Mutating a nanobody against a bacterial DUF86 domain-containing protein

Target, a bacterial DUF86 domain-containing protein: MRRRSLSDRVRLLHMRDACRRALEIAQGKDLSALSPEEEASLALVRLLEILGEAARGVSEDLKSLQPEIPWREIVATRNLLIHEYFGVDMEVVAAILEQDLPSLLERLEAILQTMDHSGP

Starting nanobody, numbered sequentially along the chain: QVQLQESGGGLVQAGGSLRLSCAASGSSLRLPLMGWYRQAPGKQRELVAHSTSGGITEYADSVKGRFTISRDNAKNTVYLQMNSLKPEDTAVYYCNAVTYTWREGFTDYWGQGTQVTVSS

In silico complex, binder last:
């Protein structure tokens, strides 16, 4: 097996940035009041898709070292949202943003900080 | 964890009306779906109506045009306005709420039920 730490770092950065942007967009909003067609709703859905695509590309080695991150479920969110596009379920989007993203962001930042400090 | 408290059931004459309420409580939670199911003696529990937090609703065919579901997302409360009640509507009515997280997926929560009895 080959080391893929630089590729993993780029994908983790994409995940972190997607989380940050999504939480920033959602801050102070009543997500239940958004229609699926509003700009904020479309942006949040796209950011969750970006998050899932980046997570899919993270190596199995890194994923096994971070078992508290729900890798399969993050990747599956993209597929759930795609299959619901006739009426995007903003309730699921809102739940993820409120219940899941803050802790994921904290974990991603910790992993990235460790990667940045592991060199001399 | 979600706790559900129903109210508004009782005895009513055929043709009458009742309004059910169900308040959800728990810490900082998002409820993509809330709704009402009913169970008559000797029958399986069946969907009556449900509503997404964005206001997309679905009704059982047997209640369309007579029952109206609505939600107050700020209070995490769902209502069922039941008009033109028939003896066939006699059942225990259960409030349902659904949460979503990456780790648990969709999880159903149920109230203890409230009796609706429609006399002829």
């Amino acid at each position: 097996m080959r080391r893929r730490s630089l590729s993993d770092r780029v994908r983790l950065l994409h995940m972190r940035d997607a989380c940050r942007r999504a939480l920033e967009i959602a801050q102070g909003k009543d997500l239940s009041a958004l229609s699926p067609e509003e700009e904020a709703s479309l942006a949040l859905v796209r950011l969750l898709e970006i998050l899932g695509e980046a997570a899919r590309g993270v190596s199995e080695d890194l994923k096994s070292l971070q078992p508290e991150i729900p890798w399969r479920e993050i990747v599956a969110t993209r597929n759930l949202l795609i299959h619901e596009y006739f009426g995007v379920d903003m309730e699921v989007v809102a739940a993820i943003l409120e219940q899941d993203l803050p802790s994921l962001l904290e974990r991603l930042e910790a992993i990235l900080q460790t990667m940045d400090h592991s060199g001399p | 964890q979600v706790q559900l408290q129903e109210s508004g059931g009782g005895l009513v004459q055929a043709g009458g009306s009742l309004r059910l309420s169900c308040a959800a409580s728990g810490s900082s939670l998002r409820l993509p779906l809330m709704g009402w199911y009913r169970q008559a003696p000797g029958k399986q529990r069946e969907l009556v109506a449900h509503s997404t937090s964005g206001g997309i609703t679905e009704y059982a065919d047997s209640v369309k045009g007579r029952f109206t579901i609505s939600r107050d997302n700020a209070k995490n409360t769902v209502y069922l306005q039941m008009n033109s009640l028939k003896p066939e509507d006699t059942a225990v009515y259960y409030c349902n709420a659904v949460t979503y997280t990456w780790r648990e997926g969709f999880t159903d929560y149920w109230g203890q039920g409230t009796q609706v009895t429609v006399s002829s």

All structures and binding outcomes here were predicted by computation, and none was measured.

The first variant changed the binder's tryptophan 102 to leucine, in CDR3, and was predicted to bind more weakly than the starting design. The mutation replaced a broad aromatic ring system with a smaller aliphatic side chain. Neither design could be placed on the target with confidence, so no contacts explained the difference. The starting design stayed the best design so far.

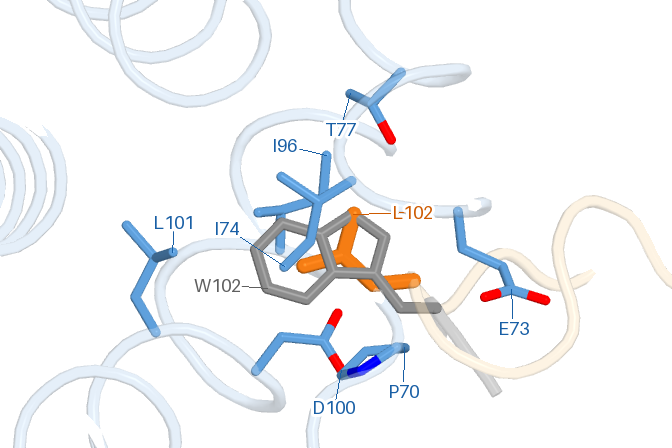
Tryptophan 102 to leucine near target Pro70, Ile74 and Ile96, with the old side chain in gray, the new one in orange and target residues in blue. The close-ups each come from a single predicted structure, whose polar contacts are dashed; a bond that most other predictions lack is treated as absent in the text.

With threonine 52 to isoleucine in place in CDR2, the binder was expected to bind the target worse, and the mutation was dropped. Isoleucine kept threonine's branched shape but gave up its hydroxyl. The position may prefer something small or polar, though both poses were too uncertain to show a lost contact.

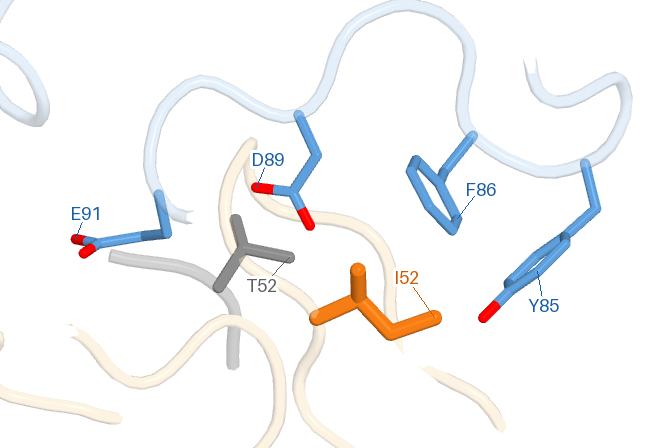
Threonine 52 to isoleucine, with target Tyr85, Phe86, Asp89 and Glu91.

The tyrosine 100 to histidine variant, in CDR3, was a weaker predicted binder than the best design so far. Histidine retained an aromatic ring, but a smaller and more polar one. There was no dependable pose before or after, and the result suggested only that aromatic character alone was not enough.

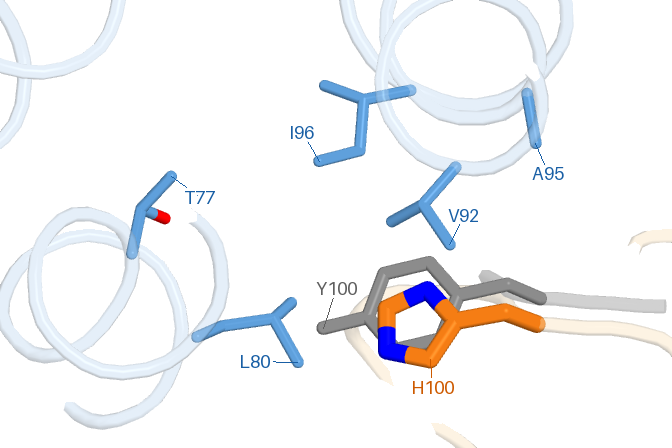
Tyrosine 100 to histidine, with target Leu80, Val92, Ala95 and Ile96.

Tyrosine 100 to glycine, set against the best design so far, was predicted to be weaker. Glycine removed the side chain altogether and allowed the backbone more freedom. Either effect could have been costly, and the unresolved binding geometry could not separate them.

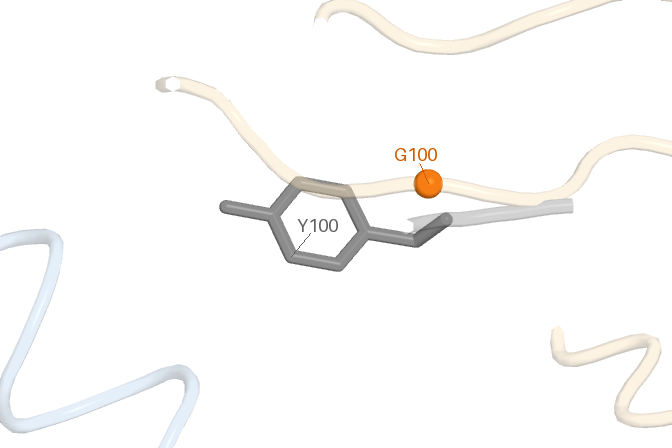
Tyrosine 100 to glycine, with the old binder laid onto the new pose and no target residue close enough to draw.

With tryptophan 102 to phenylalanine in place, the modelled binder plausibly bound the target worse. Phenylalanine was still flat and hydrophobic, but it lacked tryptophan's second ring and hydrogen-bonding NH. No trustworthy contacts were available to show which mattered, and Trp102 was retained.

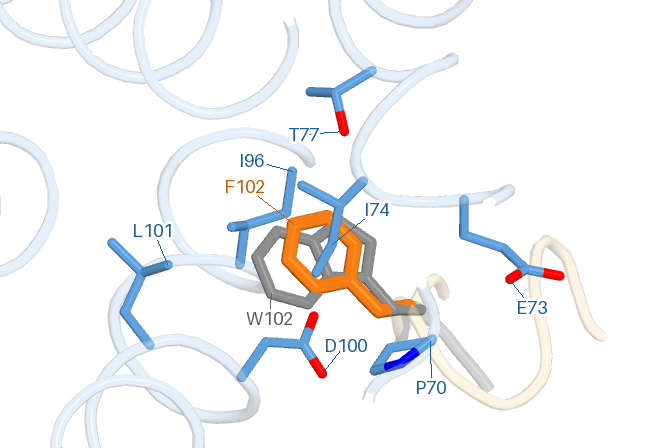
Tryptophan 102 to phenylalanine, with target Pro70, Ile74, Thr77 and Ile96.

The tyrosine 100 to serine variant was computed to be a weaker binder than the best design so far. Serine kept a hydroxyl but held it close to the backbone, with no ring beneath it. The pose remained uncertain, but a hydroxyl by itself appeared unable to stand in for tyrosine.

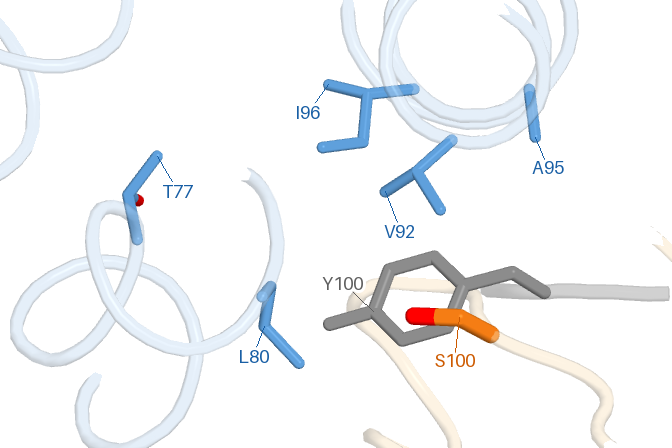
Tyrosine 100 to serine, with target Thr77, Leu80, Val92 and Ile96.

Tyrosine 100 to arginine came out weaker in predicted binding than the best design so far. Arginine offered length, but it was flexible and positively charged where tyrosine had been rigid and neutral. Without a reliable placement, the loss could not be traced to any target residue.

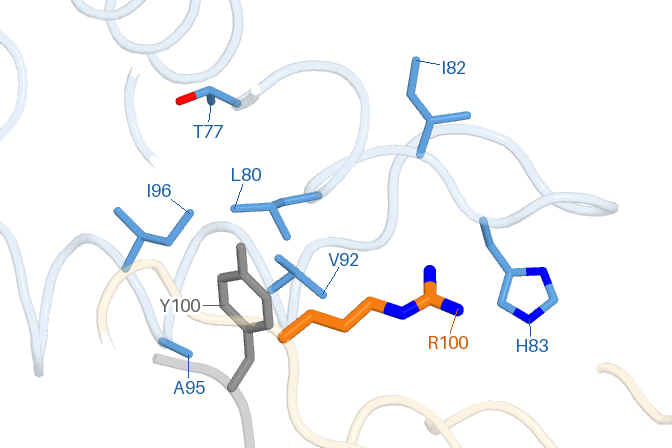
Tyrosine 100 to arginine, with target Leu80, His83, Val92 and Ile96.

With arginine 103 to lysine in place in CDR3, the binder was expected to bind about the same. Both side chains are long and positive, so the exchange was conservative. Neither model established a partner for this residue, and with no gain to keep, Arg103 stayed.

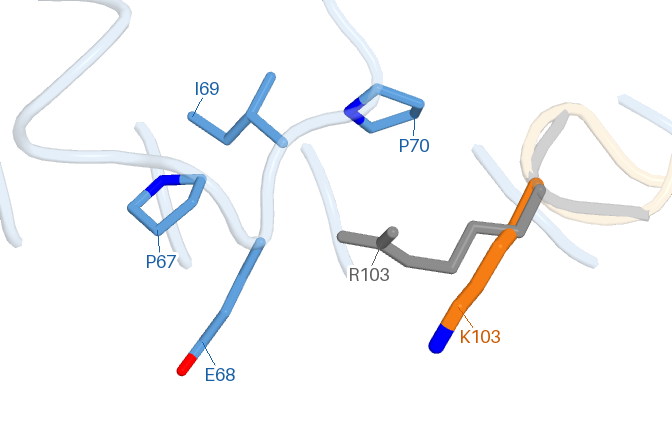
Arginine 103 to lysine, with target Pro67, Glu68, Ile69 and Pro70.

The tyrosine-for-tryptophan mutation at the binder's position 102 gave a variant about level with the best design so far in predicted binding. Like tryptophan, and unlike leucine or phenylalanine, tyrosine combines an aromatic surface with a hydrogen-bond donor. That combination may have been what the position needed, although the poses were again unreliable. The mutation was not carried forward.

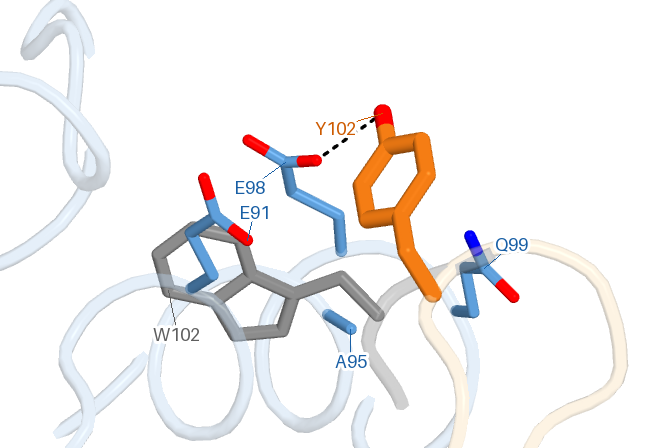
Tryptophan 102 to tyrosine, with the old binder laid onto the new pose and target Glu91, Ala95, Glu98 and Gln99 drawn.

Tryptophan 102 to methionine was predicted to be weaker than the best design so far. Methionine is hydrophobic and adaptable, but has neither a ring nor a donor group. No firm contacts explained the result, though it fitted the pattern that only tyrosine had matched tryptophan here.

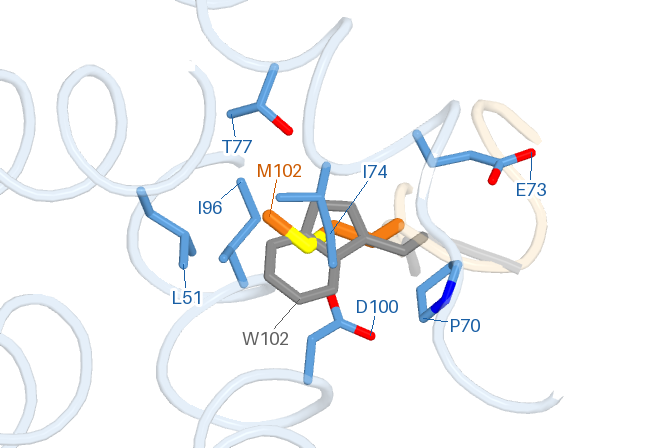
Tryptophan 102 to methionine, with target Leu51, Pro70, Ile74 and Ile96.

With glycine 54 to glutamine in place in CDR2, the binder plausibly bound the target about the same in the prediction. Adding a long polar side chain brought no evident benefit or penalty, and the binder's placement stayed in doubt. Gly54 was kept.

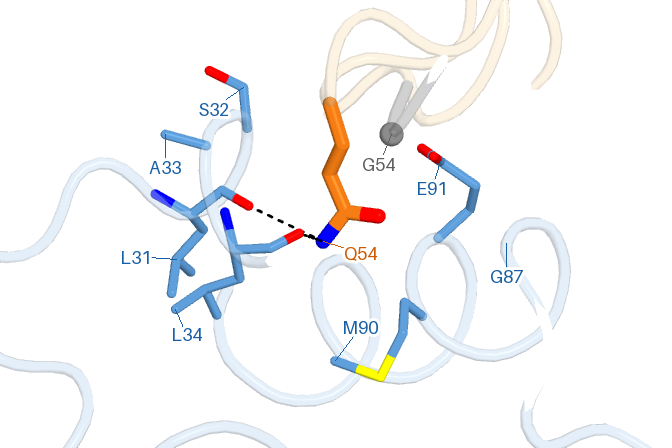
Glycine 54 to glutamine, with target Leu31, Ser32, Gly87 and Glu91.

The tyrosine 100 to tryptophan variant was a weaker predicted binder than the best design so far. Smaller residues had already fared poorly here, and now a larger aromatic one did too. This pointed to a need for a particular shape rather than bulk, an inference the uncertain poses could not confirm.

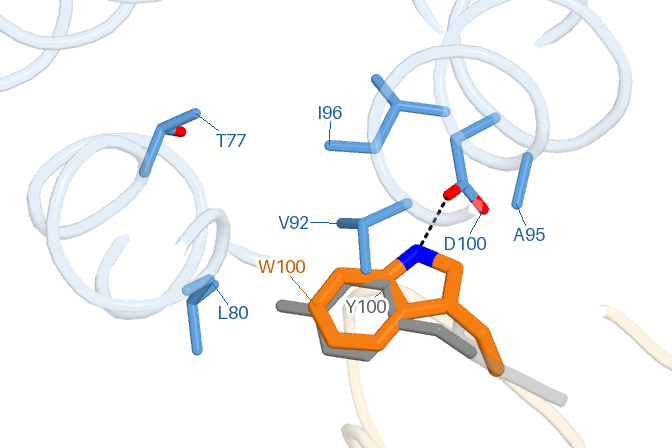
Tyrosine 100 to tryptophan, with target Leu80, Val92, Ile96 and Asp100.

Tyrosine 100 to leucine, compared with the best design so far, was also computed to be weaker. Leucine supplied a hydrophobic surface without the flat ring or the hydroxyl. Contacts again could not be assigned, but none of the replacements had reproduced tyrosine's combination of size, shape and polarity.

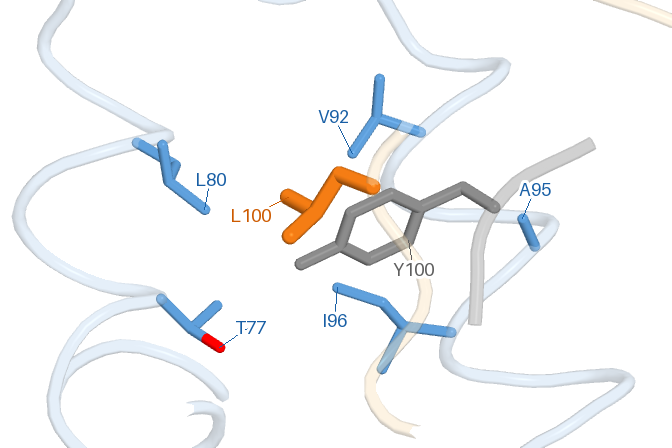
Tyrosine 100 to leucine, with target Leu80, Val92, Ala95 and Ile96.

With arginine 30 to glycine in place in CDR1, the binder was expected to bind worse. The mutation removed a positive charge and a long side chain, and probably loosened the loop. Neither complex was settled enough to reveal which change was responsible.

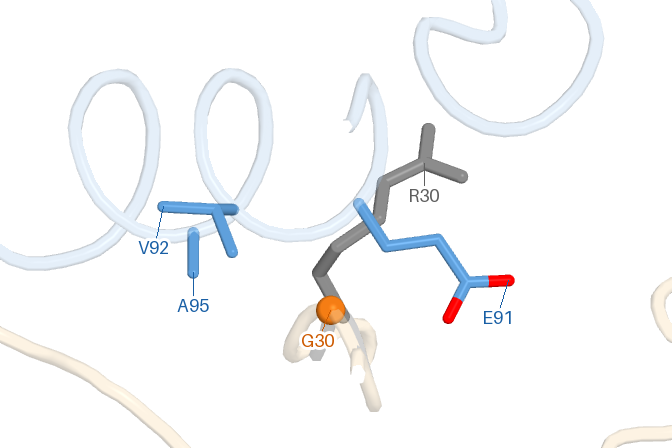
Arginine 30 to glycine, with the old binder laid onto the new pose and target Glu91, Val92 and Ala95 drawn.

The arginine 30 to leucine variant was modelled as a weaker binder than the best design so far. Leucine had some of the bulk that glycine lacked, yet it also fell short. Arginine's charge or reach therefore seemed to matter, though no reliable contacts showed how. The starting design still stood.

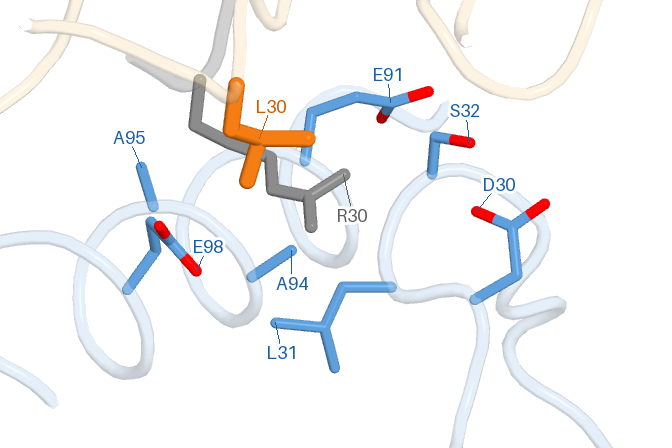
Arginine 30 to leucine, with target Ser32, Glu91, Ala94 and Glu98.

Leucine 29 to phenylalanine, in CDR1, was predicted to be stronger than the best design so far. With Leu29 the binder had lacked a credible position on the target. With Phe29 it had one, in which the new ring just grazed the target's Gln99. So light a contact hardly explained the gain, and the larger side chain may instead have helped to organize the loop. This variant became the best design so far.

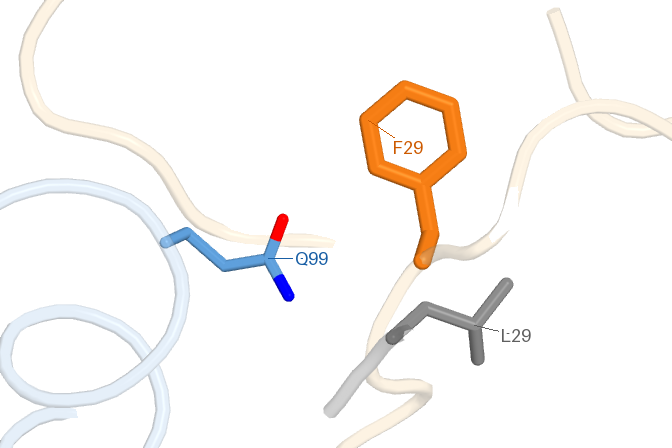
Leucine 29 to phenylalanine, with target Gln99.

With tyrosine 100 to arginine in place, this time alongside Phe29, the binder was expected to bind far worse than the best design so far. Tyr100 had rested against the target's Leu80, Val92, Ala95 and Ile96, a wholly nonpolar patch. With arginine, the binder no longer held a reliable pose. A charged group is costly to bury against such residues, which offer it no hydrogen-bonding side chain. A close fit of tyrosine to this patch would also account for the earlier losses with smaller, larger and aliphatic replacements. Tyr100 was retained.

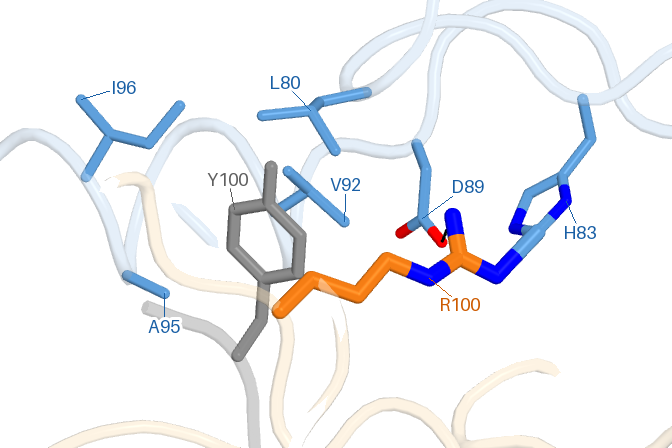
Tyrosine 100 to arginine in the Phe29 design, with target Leu80, Val92, Ala95 and Ile96.

The serine 53 to threonine variant, in CDR2, was a stronger predicted binder than the best design so far. Ser53 had made a hydrogen bond to the target's Glu91. Thr53 kept that bond, added a backbone hydrogen bond to the same glutamate and also nestled against it. Threonine's extra methyl group probably supplied packing surface and restrained the loop, while preserving the hydroxyl that suits a carboxylate. Elsewhere, the binder's Thr101 lost its contact with the target's Gln99, evidently an affordable cost. Thr53 was carried forward with Phe29.

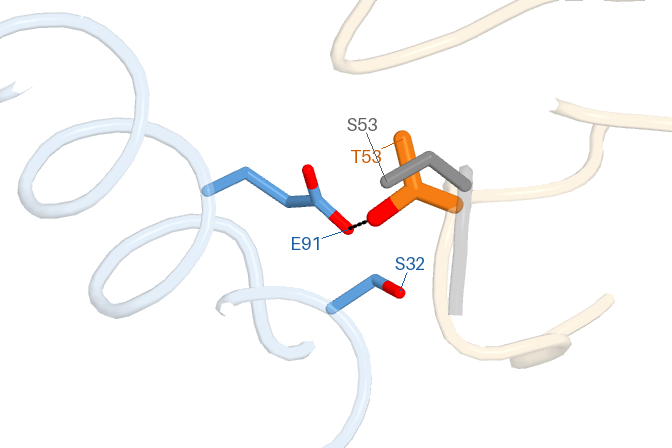
Serine 53 to threonine, with target Ser32 and Glu91.

Proline 32 to isoleucine, in CDR1, was predicted to be far stronger than the best design so far. Both the old and the new residue lay against the target's Glu91, so the contact changes were elsewhere. The binder's Arg30 and Tyr100 each gained a backbone hydrogen bond to the target's Gln99, and the binder's Leu33 came into contact with the target's Val88. Tyr100 gave up its contact with the target's Ala95. Proline's ring restricts the backbone, and replacing it plausibly let CDR1 and the neighboring CDR3 settle more closely onto the target. The mutation was kept.

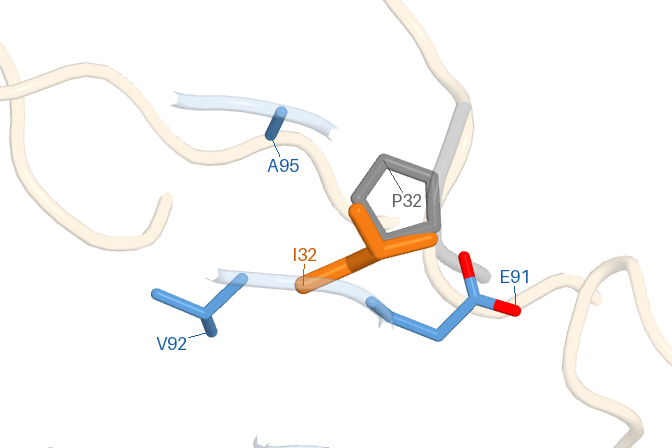
Proline 32 to isoleucine, with target Glu91, Val92 and Ala95.

The best design overall carried leucine 29 to phenylalanine, proline 32 to isoleucine and serine 53 to threonine. It was predicted to bind far better than the starting design, and its interface was modelled with confidence.

Final nanobody: QVQLQESGGGLVQAGGSLRLSCAASGSSFRLILMGWYRQAPGKQRELVAHSTTGGITEYADSVKGRFTISRDNAKNTVYLQMNSLKPEDTAVYYCNAVTYTWREGFTDYWGQGTQVTVSS

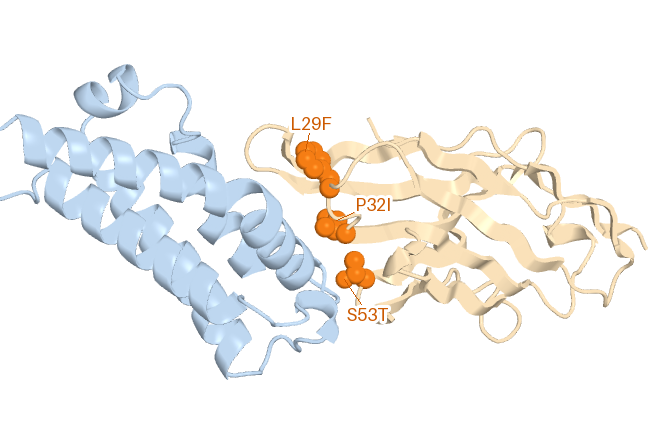
The whole final complex, with the target in pale blue, the binder in pale orange and the side chains that differ from the start as orange spheres.

The predictions favored a binder that covered the target's largely helical, nonpolar surface with aromatic CDR3 residues. In the final model, the binder's Trp102 lay against the target's Leu51, Pro70, Glu73, Ile74, Ile96, Asp100, Leu101 and Leu104, with a hydrogen bond to Thr77 and a backbone hydrogen bond to Asp100. That setting suited a large ring with a polar group, and only tyrosine had done about as well, in the starting design. The binder's Tyr100 covered the target's Leu80, Val92 and Ile96, and every replacement tried was predicted to be weaker. The binder's Phe106, which was never varied, also met Leu80 and Val92.

Around the target's Glu91, the predictions favored complementary charge and hydrogen bonding. The binder's Arg30 formed salt bridges with Glu91 and Glu98, hydrogen-bonded to Ser32 and lay along Ala94 and Ala95, which may explain why glycine and leucine fell short. In CDR2, Thr52 rested against Glu91, Gly54 made a backbone hydrogen bond to it, and Thr53 bonded to both Glu91 and the target's Ser32. In CDR1, the favored residues were phenylalanine at 29, against the target's Gln99, and isoleucine in place of proline at 32, against Glu91. The changes to avoid, on these predictions, were replacing the binder's Tyr100, especially with arginine, putting a purely hydrophobic residue at 102, removing the long positive side chain at 30, and exchanging Thr52 for isoleucine.